# Shaping a nanobody around a phenylalanine on glutathione S-transferase

A phenylalanine sits on a helix of this target, a glutathione S-transferase from Magnaporthaceae, amid a patch of hydrophobic side chains bordered by loops. The binder aimed at it is a 119-residue nanobody, numbered sequentially rather than by an antibody scheme. All structures and binding outcomes here are predictions, with no experiments behind them.

Target sequence: MAPFATIYAYPDNPRVKRAQVIAALNGLELHVPGPDEWQFGVANQAPEWKAKFPLGKVPAMETADGLRVTEGGAICAHIAGSGPLADQLLGKTVAERSLVWRWSLFADSELVGSVIPVLIGYVFKLAPANPAAHDAAAAGLQRALVALDAEFKDGKAFLVGDKLSMADVMVGGALFFAAGFMLDEEMAKAAPNVVKYMAGLSTIPEIKNVFGEWKPTAVRIPKE

Starting nanobody: QVQLVESGGGLVQAGGSLRLSCTASGRTGGIVGMAWFRQAPGKEREFLATVLWIDGSTYYMDSVKGRFTISRDKGKNTVYLQMDSLKPEDTAVYYCTAVQGFINPKQYWGQGTQVTVSS

Here is the predicted structure of the unmutated complex.
């Protein structure tokens, strides 16, 4: 009847999509308010909101029981731990838990973090093109992609153990995001194992329903 | 559908100051940032300053750093451009722009406000 949690975010937030996949895997219902119900940019700066979430930032989660969680990875971890697949999603042993954390941090720092700096000038066009920033983003993303590709040399289907975990959702979500503009077909040729991995992930219903087909952009956004 | 309205332009003597404002209205959910541009007669529109909604980060064209300051009104979709130490070469139409959405961003522009700096 009531949802497991409400997540406040800006529309189309890729970090929220990862949380939605994890919730679906655990059979948990999330409420993500639309702009008519909660307006990003205004509501998150109101005093009553900031009394709950002092940084005024999104994504921010409040559970039905009143727990407040910020940081996208922590939100995902809480949802992962709150349902029947908790051990699978978070890892059962200390080693598995360490690797789930490793890959979750890698997804945000090495994959998402490599492409965030070019959004303002190349995607949003709110600043002039910066070829040096574009070069740095491409190099960082390629370095991360090659490292990730090596992880799949043995043909394994998942990052941690033999079953889908939060590591796969975090890394997969980052690759869906990057494939929209910086991760192009040419870059993907250098990471054939990652391509195979993502094809496999895209067959999983909860991932397919939220993210759709993974497809590197044909040509990277021009540096110009 | 976002409408942007600039205000605060006018005539000012060199060395003076003006404060421009721009308010976004309509379906404003999902604005990711707002910026100021200007266009002098016979020249291309040029970037001046940006503020991002996500973290409040600001970016400036080098030529206006130290003279111009962009800020946002907390709780509103309004941005300001404080312009100090104005010069005749700052004479231009000043435009506000906003970008909405991450996946398929859409950019909106205001009608512009005239700033004239007399010597």
């Amino acid at each position: 009847m009531a949802p497991f949690a409400t997540i406040y975010a800006y529309p189309d937030n890729p970090r929220v999509k990862r949380a939605q996949v994890i919730a679906a895997l655990n059979g948990l219902e999330l409420h993500v308010p639309g702009p008519d119900e909660w307006q990003f940019g205004v509501a998150n700066q109101a005093p009553e909101w900031k009394a709950k979430f002092p940084l005024g930032k999104v994504p921010a989660m409040e559970t039905a029981d009143g727990l407040r969680v910020t940081e996208g990875g922590a939100i995902c971890a809480h949802i992962a731990g709150s349902g029947p697949l908790a051990d699978q999603l978070l890892g059962k042993t200390v080693a598995e838990r360490s690797l789930v954390w490793r890959w979750s941090l890698f997804a945000d720092s090495e994959l998402v973090g490599s492409v965030i700096p070019v959004l303002i000038g190349y995607v949003f066009k709110l600043a002039p093109a910066n070829p040096a920033a574009h070069d740095a983003a491409a190099a960082g993303l390629q370095r991360a992609l090659v490292a990730l590709d090596a992880e799949f040399k043995d043909g394994k289907a998942f990052l941690v153990g033999d079953k889908l975990s939060m590591a796969d959702v975090m890394v997969g979500g980052a690759l869906f995001f990057a494939a929209g503009f910086m991760l192009d077909e040419e870059m993907a040729k250098a990471a054939p194992n990652v391509v195979k991995y993502m094809a496999g992930l895209s067959t999983i219903p909860e991932i397919k329903n939220v993210f759709g087909e993974w497809k590197p952009t044909a040509v990277r956004i021009p540096k110009e | 559908q976002v409408q942007l309205v600039e205000s605060g332009g006018g005539l000012v003597q060199a060395g003076g100051s003006l404060r421009l404002s721009c308010t976004a209205s309509g379906r404003t959910g999902g604005i990711v940032g707002m910026a100021w541009f200007r266009q002098a007669p016979g020249k291309e529109r040029e970037f001046l300053a940006t503020v991002l909604w996500i973290d409040g980060s600001t970016y400036y064209m080098d030529s206006v750093k130290g003279r111009f300051t962009i800020s946002r009104d907390k709780g509103k979709n309004t941005v300001y451009l404080q312009m100090d130490s104005l010069k005749p070469e700052d004479t231009a139409v000043y435009y506000c722009t906003a970008v909405q959405g991450f996946i398929n961003p859409k950019q909106y522009w205001g009608q512009g406000t005239q700033v004239t700096v007399s010597s």

That phenylalanine is the target's F124. At the start, the binder's V32, V99, F102 and P105 gather around it, while CDR2 and framework residue F47 cover the target's I120 and the loop from L126 to P128. Each design is made from, and compared with, the best one so far, called the reference.

## 1. Positions 32 and 103

Do V to I at position 32 and I to T at position 103 leave binding intact? Yes, and they are predicted to improve it.

In CDR1, the longer I32 keeps valine's contact with the target's F124. In CDR3, isoleucine lay against the target's acidic D12, whereas threonine hydrogen-bonds to that residue's backbone, plausibly a better match for a polar spot. The binder's Q107 also gains a hydrogen bond to the backbone of the target's K125. The credit cannot be divided, and both edits enter the reference.

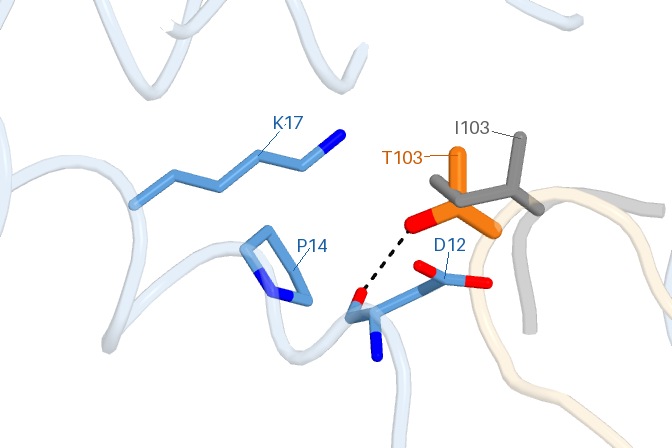
I to T at position 103 near D12, P14 and K17, with the old side chain gray, the new one orange and target residues blue. Dashes in these pictures mark polar contacts in a single prediction; the discussion ignores those that don't recur across predictions.

## 2. Positions 30 and 102

Would G to R at position 30 and F to L at position 102 be expected to raise or lower binding? Lower it sharply, most likely.

The variant has no reliable docked arrangement. In the reference, F102 of CDR3 nestles among the target's Y10, P14, L119, F124 and F177, a largely aromatic pocket that leucine may fill poorly. G30 of CDR1 only grazes the target's P11, and arginine could crowd it or restrict the loop. Neither edit is kept.

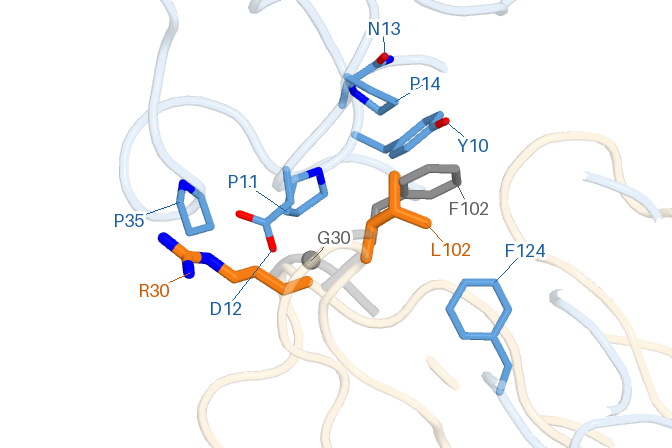
F to L at position 102 and G to R at position 30, with target residues including Y10, P11, P14 and F124.

## 3. Positions 55 and 103

Is the design with D to N at position 55 and T to H at position 103 predicted to be the better binder? No, it is predicted to be worse.

H103 retains the hydrogen bond to the backbone of the target's D12 and adds packing there. In CDR2, D55 lightly touches the target's K57, but asparagine finds no lasting partner. Losing a negative charge near lysine could be the cost, as could histidine's bulk. The reference stands.

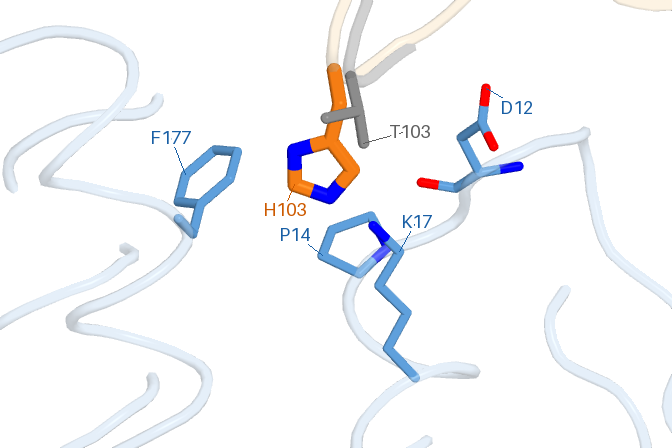
T to H at position 103, near the target's D12, P14, K17 and F177.

## 4. Position 99

Which way does binding move with V to A at position 99? Upward: predicted binding improves.

Alanine at this CDR3 position still meets the target's F124 and L126, as valine did. Elsewhere, the binder's A35 now contacts L126 and its I54 reaches F124. The smaller side chain seems to let the surfaces settle closer together. A99 joins the reference.

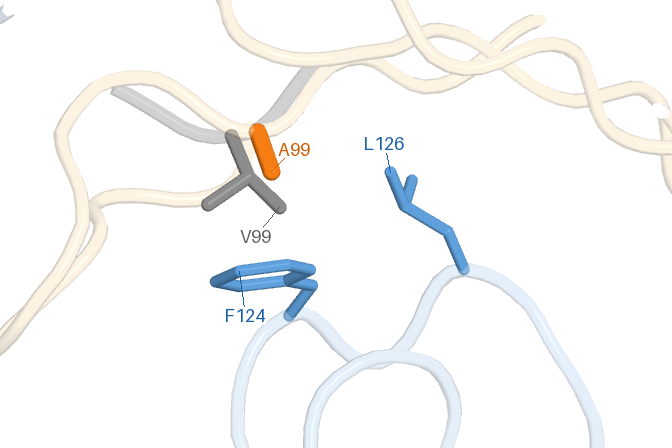
V to A at position 99, beside the target's F124 and L126.

## 5. Positions 27 and 97

What do R to K at position 27 and T to W at position 97 do to binding? They are predicted to weaken it greatly.

No dependable placement on the target emerges. R27 of CDR1 forms a salt bridge with the target's D36 in the reference, and lysine preserves the charge needed for it. T97, at the base of CDR3, just brushes the target's L126. Tryptophan's bulk there is the likelier culprit, though this is not tested alone. Both edits are dropped.

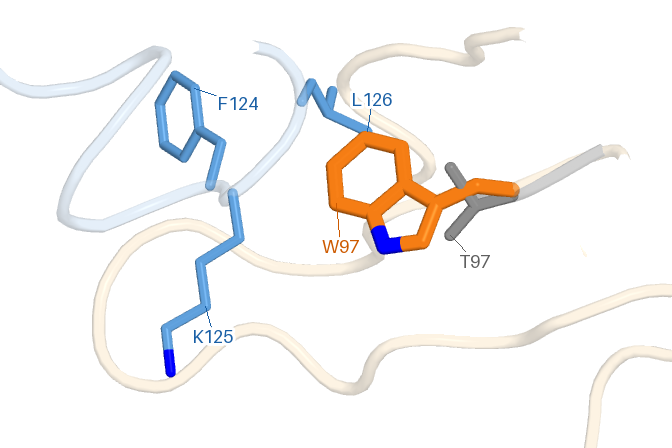
T to W at position 97, laid onto the earlier design's pose near the target's F124, K125 and L126.

## 6. Positions 102 and 105

Do F to R at position 102 and P to W at position 105 leave binding intact? No, they severely impair predicted binding.

R102 abandons the target's hydrophobic pocket and rests against its P35 instead, as might be expected of a charge that is costly to bury. W105 in CDR3 keeps proline's partners, the target's V123 and F124. New contacts from the binder's I32 to the target's Y10 and F40 do not compensate. The reference is unchanged.

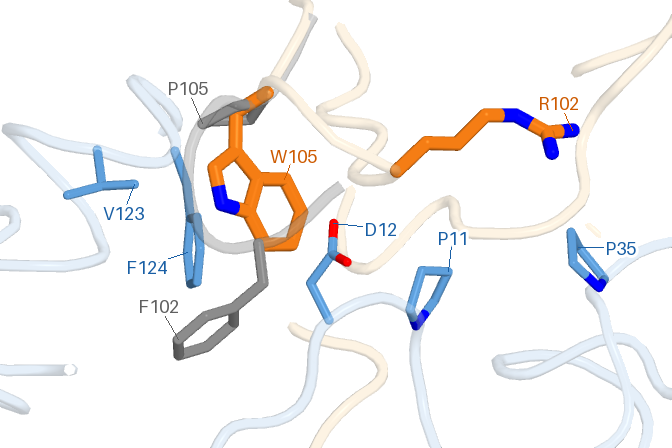
F to R at position 102 and P to W at position 105, with the old binder laid onto the new pose, near the target's D12, P35, V123 and F124.

## 7. Positions 53 and 59

Relative to the reference, should W to F at position 53 and Y to M at position 59 raise or lower binding? Raise it, according to the prediction.

Both lie in CDR2. F53 stays against the target's F40 but gives up tryptophan's contact with G41. M59 only skims the target's I120 and A127, where tyrosine leaned on I120. These lighter contacts do not explain the gain. Both edits are carried forward.

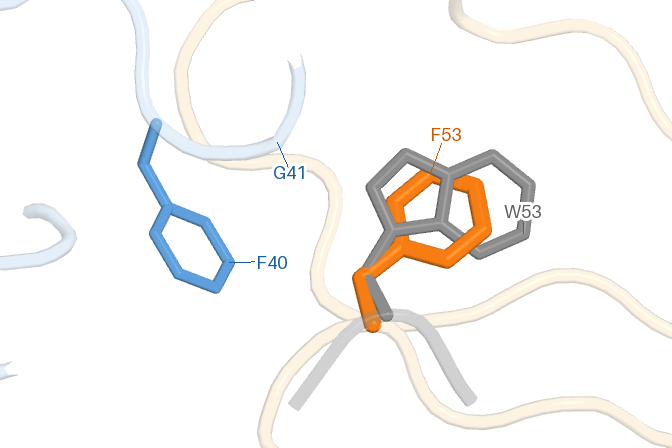
W to F at position 53, beside the target's F40 and G41.

## 8. Positions 34 and 107

Do M to V at position 34 and Q to L at position 107 give a better binder? No, the prediction is for a worse one.

Position 34 in CDR1 remains at the fringe of the target's L126. In CDR3, leucine lies against the target's K125 but cannot make glutamine's hydrogen bond to its backbone, and the binder's I54 loses F124. The missing bond may matter, but position 34 usually faces a nanobody's core, so valine could also disturb the loop's support. Neither edit stays.

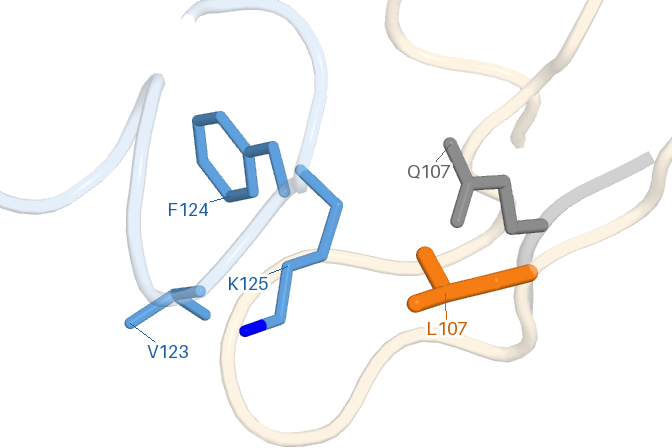
Q to L at position 107, near the target's V123, F124 and K125.

## 9. Position 107

In which direction does Q to H at position 107 shift binding? In neither, to judge from the prediction.

Histidine moves the hydrogen bond from the backbone of the target's K125 to that of F124, and lies against both residues. One backbone partner apparently substitutes for another. The reference keeps Q107.

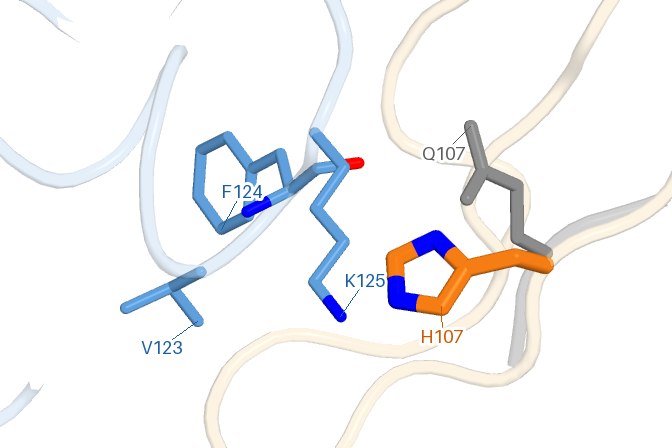
Q to H at position 107, near the target's V123, F124 and K125.

## 10. Positions 30 and 33

What do G to V at position 30 and G to L at position 33 do to binding? They weaken predicted binding drastically.

The variant finds no convincing fit. In the reference, these CDR1 glycines make only glancing contact, G30 with the target's P11 and F40, and G33 with its L126. Glycine permits close approach and unusual backbone angles, either of which larger residues could spoil. Both glycines stay.

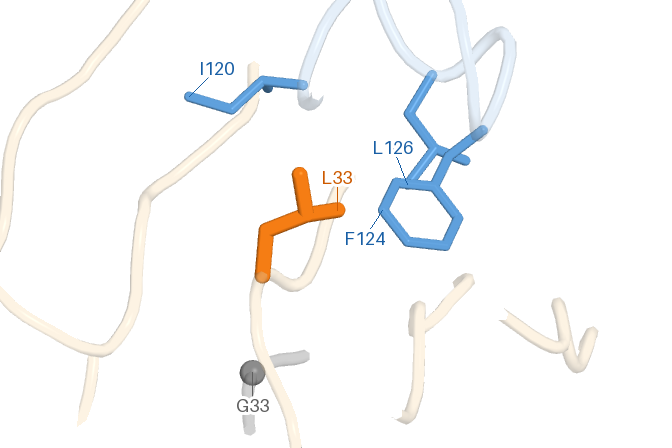
G to L at position 33, near the target's I120, F124 and L126.

## 11. Position 32

Does I to M at position 32 leave binding intact? Yes, predicted binding is essentially untouched.

Isoleucine by now contacts the target's Y10 and F124, and methionine keeps both while extending to F40. This aromatic cluster seems to accept either hydrophobic shape, with no reward for the extra reach. I32 remains.

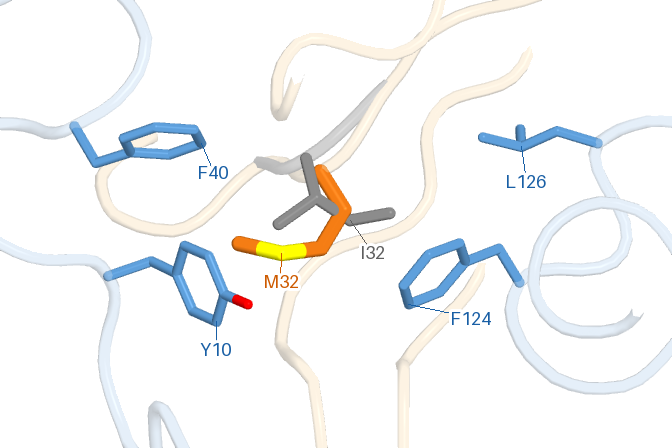
I to M at position 32, among the target's Y10, F40, F124 and L126.

## 12. Positions 31 and 107

Would I to K at position 31 and Q to Y at position 107 be expected to raise or lower binding? Lower it, most likely.

Y107 hydrogen-bonds to the backbone of the target's V123 instead of K125, and rests on F124 and K125. K31 in CDR1, like isoleucine, scarcely meets the target's F40. Tyrosine may be too large, or the new charge unwelcome; the contacts do not settle it. Both edits are discarded.

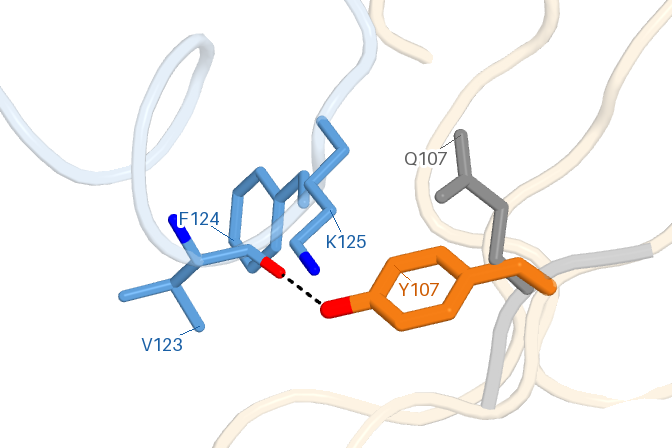
Q to Y at position 107, near the target's V123, F124 and K125.

## 13. Positions 58 and 59

Is the design with T to E at position 58 and M to Y at position 59 predicted to bind better? No, about as well.

Position 58 in CDR2 has no consistent target partner with either residue. Y59 restores the original packing on the target's I120, to no evident benefit. This hints that F53 drove the gain in design 7, although E58 clouds the comparison. The reference holds.

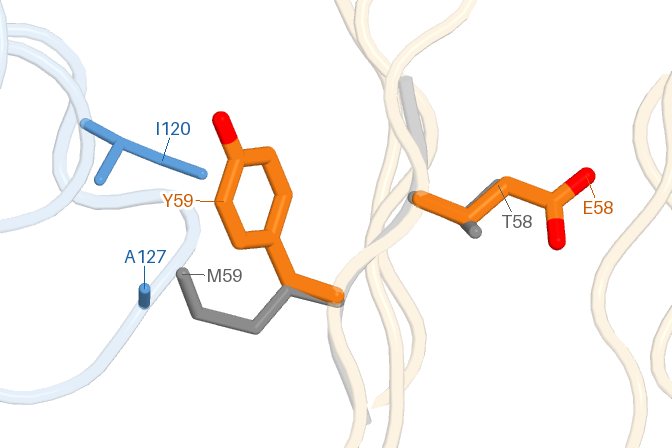
M to Y at position 59 and T to E at position 58, with the target's I120 and A127.

## 14. Positions 29 and 53

Which way does binding go with G to H at position 29 and F to Y at position 53? Downward: predicted binding deteriorates.

G29 in CDR1 sits lightly by the target's P35 and Q39, whereas histidine presses on P11 and P35. Y53 keeps the contact with the target's F40 but adds a hydroxyl with no apparent partner. That hydroxyl or lost loop flexibility could outweigh the added packing. Neither edit is adopted.

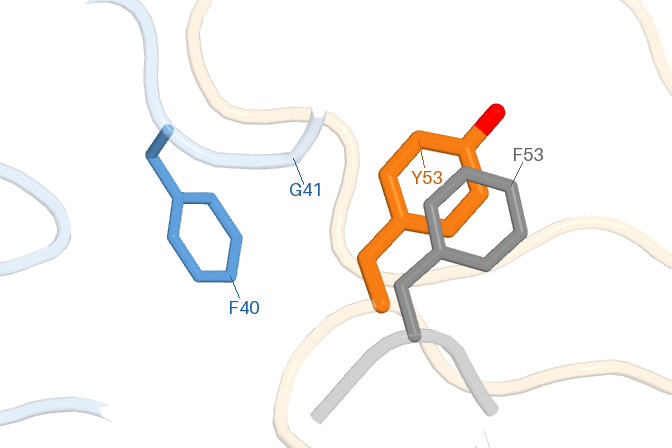
F to Y at position 53, beside the target's F40 and G41.

## 15. Positions 55 and 99

What do D to S at position 55 and A to Q at position 99 do to binding? They are predicted to weaken it substantially.

S55 stays marginally in touch with the target's K57, without aspartate's charge. Q99 keeps alanine's contacts with the target's F124 and L126 and adds a hydrogen bond to the F124 backbone, while the binder's R27 gains a salt bridge to the target's D36. Yet the binder's I54 and P105 both lose F124. Glutamine probably props the interface open, consistent with design 4, though serine may contribute. The reference stays.

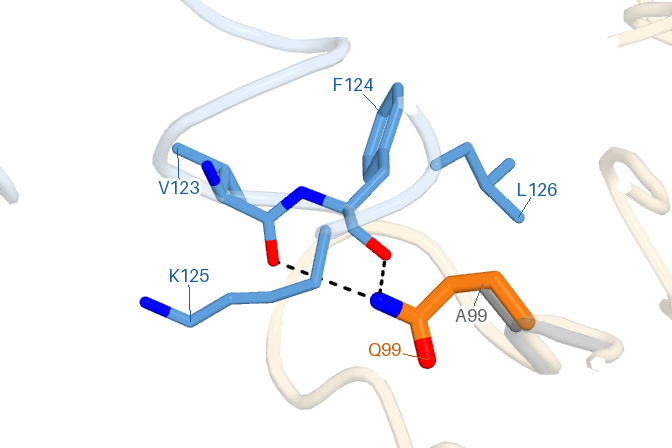
A to Q at position 99, near the target's V123, F124, K125 and L126.

## 16. Position 58

Does T to I at position 58 leave binding intact? Yes, predicted binding holds steady.

Neither side chain engages the target consistently, so the added hydrophobic surface presumably has nothing to cover. T58 is retained.

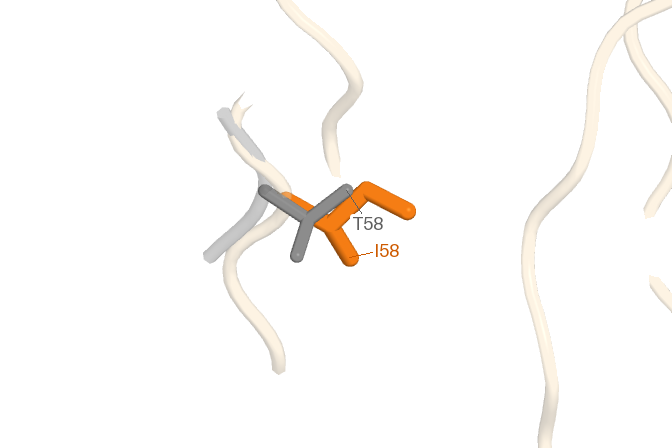
T to I at position 58, with no target residue close enough to be drawn.

## What does this target want from a binder?

The best overall is design 7, which carries I32, F53, M59, A99 and T103. It is predicted to bind far better than the start, and its interface is modelled with confidence.

Final nanobody: QVQLVESGGGLVQAGGSLRLSCTASGRTGGIIGMAWFRQAPGKEREFLATVLFIDGSTMYMDSVKGRFTISRDKGKNTVYLQMDSLKPEDTAVYYCTAAQGFTNPKQYWGQGTQVTVSS

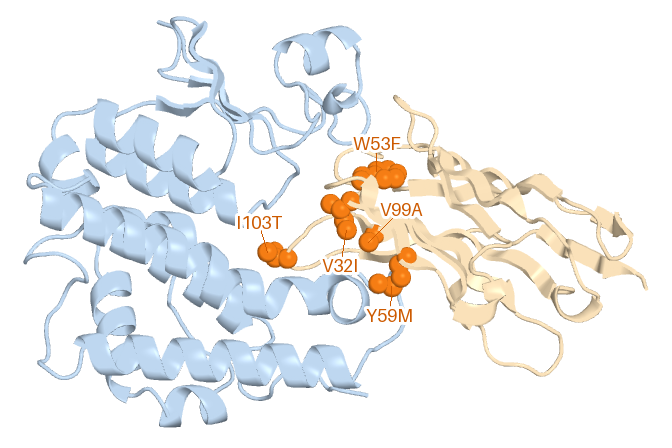
The final complex, with the target pale blue, the binder pale orange and side chains that differ from the start as orange spheres.

The predictions favor a close hydrophobic fit around the target's F124 and L126. The binder supplies it with phenylalanine at 102 in the aromatic pocket, a small alanine at 99, isoleucine or methionine at 32, and support from A35, F47, I54 and P105. In CDR2, F53 meets the target's F40 and L52 covers its I120.

Around this core, the favored design hydrogen-bonds to the target's backbone through T50, R72 and Q107, and to its Q39 through T28. Histidine serves comparably at 107, and positions 58 and 59 appear tolerant.

The predictions argue against bulk at 97 and 99, against replacing F102 or the glycines at 29, 30 and 33, and against removing the charge at 55. Most of these warnings come from paired edits, so individual blame is uncertain. Extra contacts alone do not raise predicted binding here, and the one edit that helps on its own makes a side chain smaller.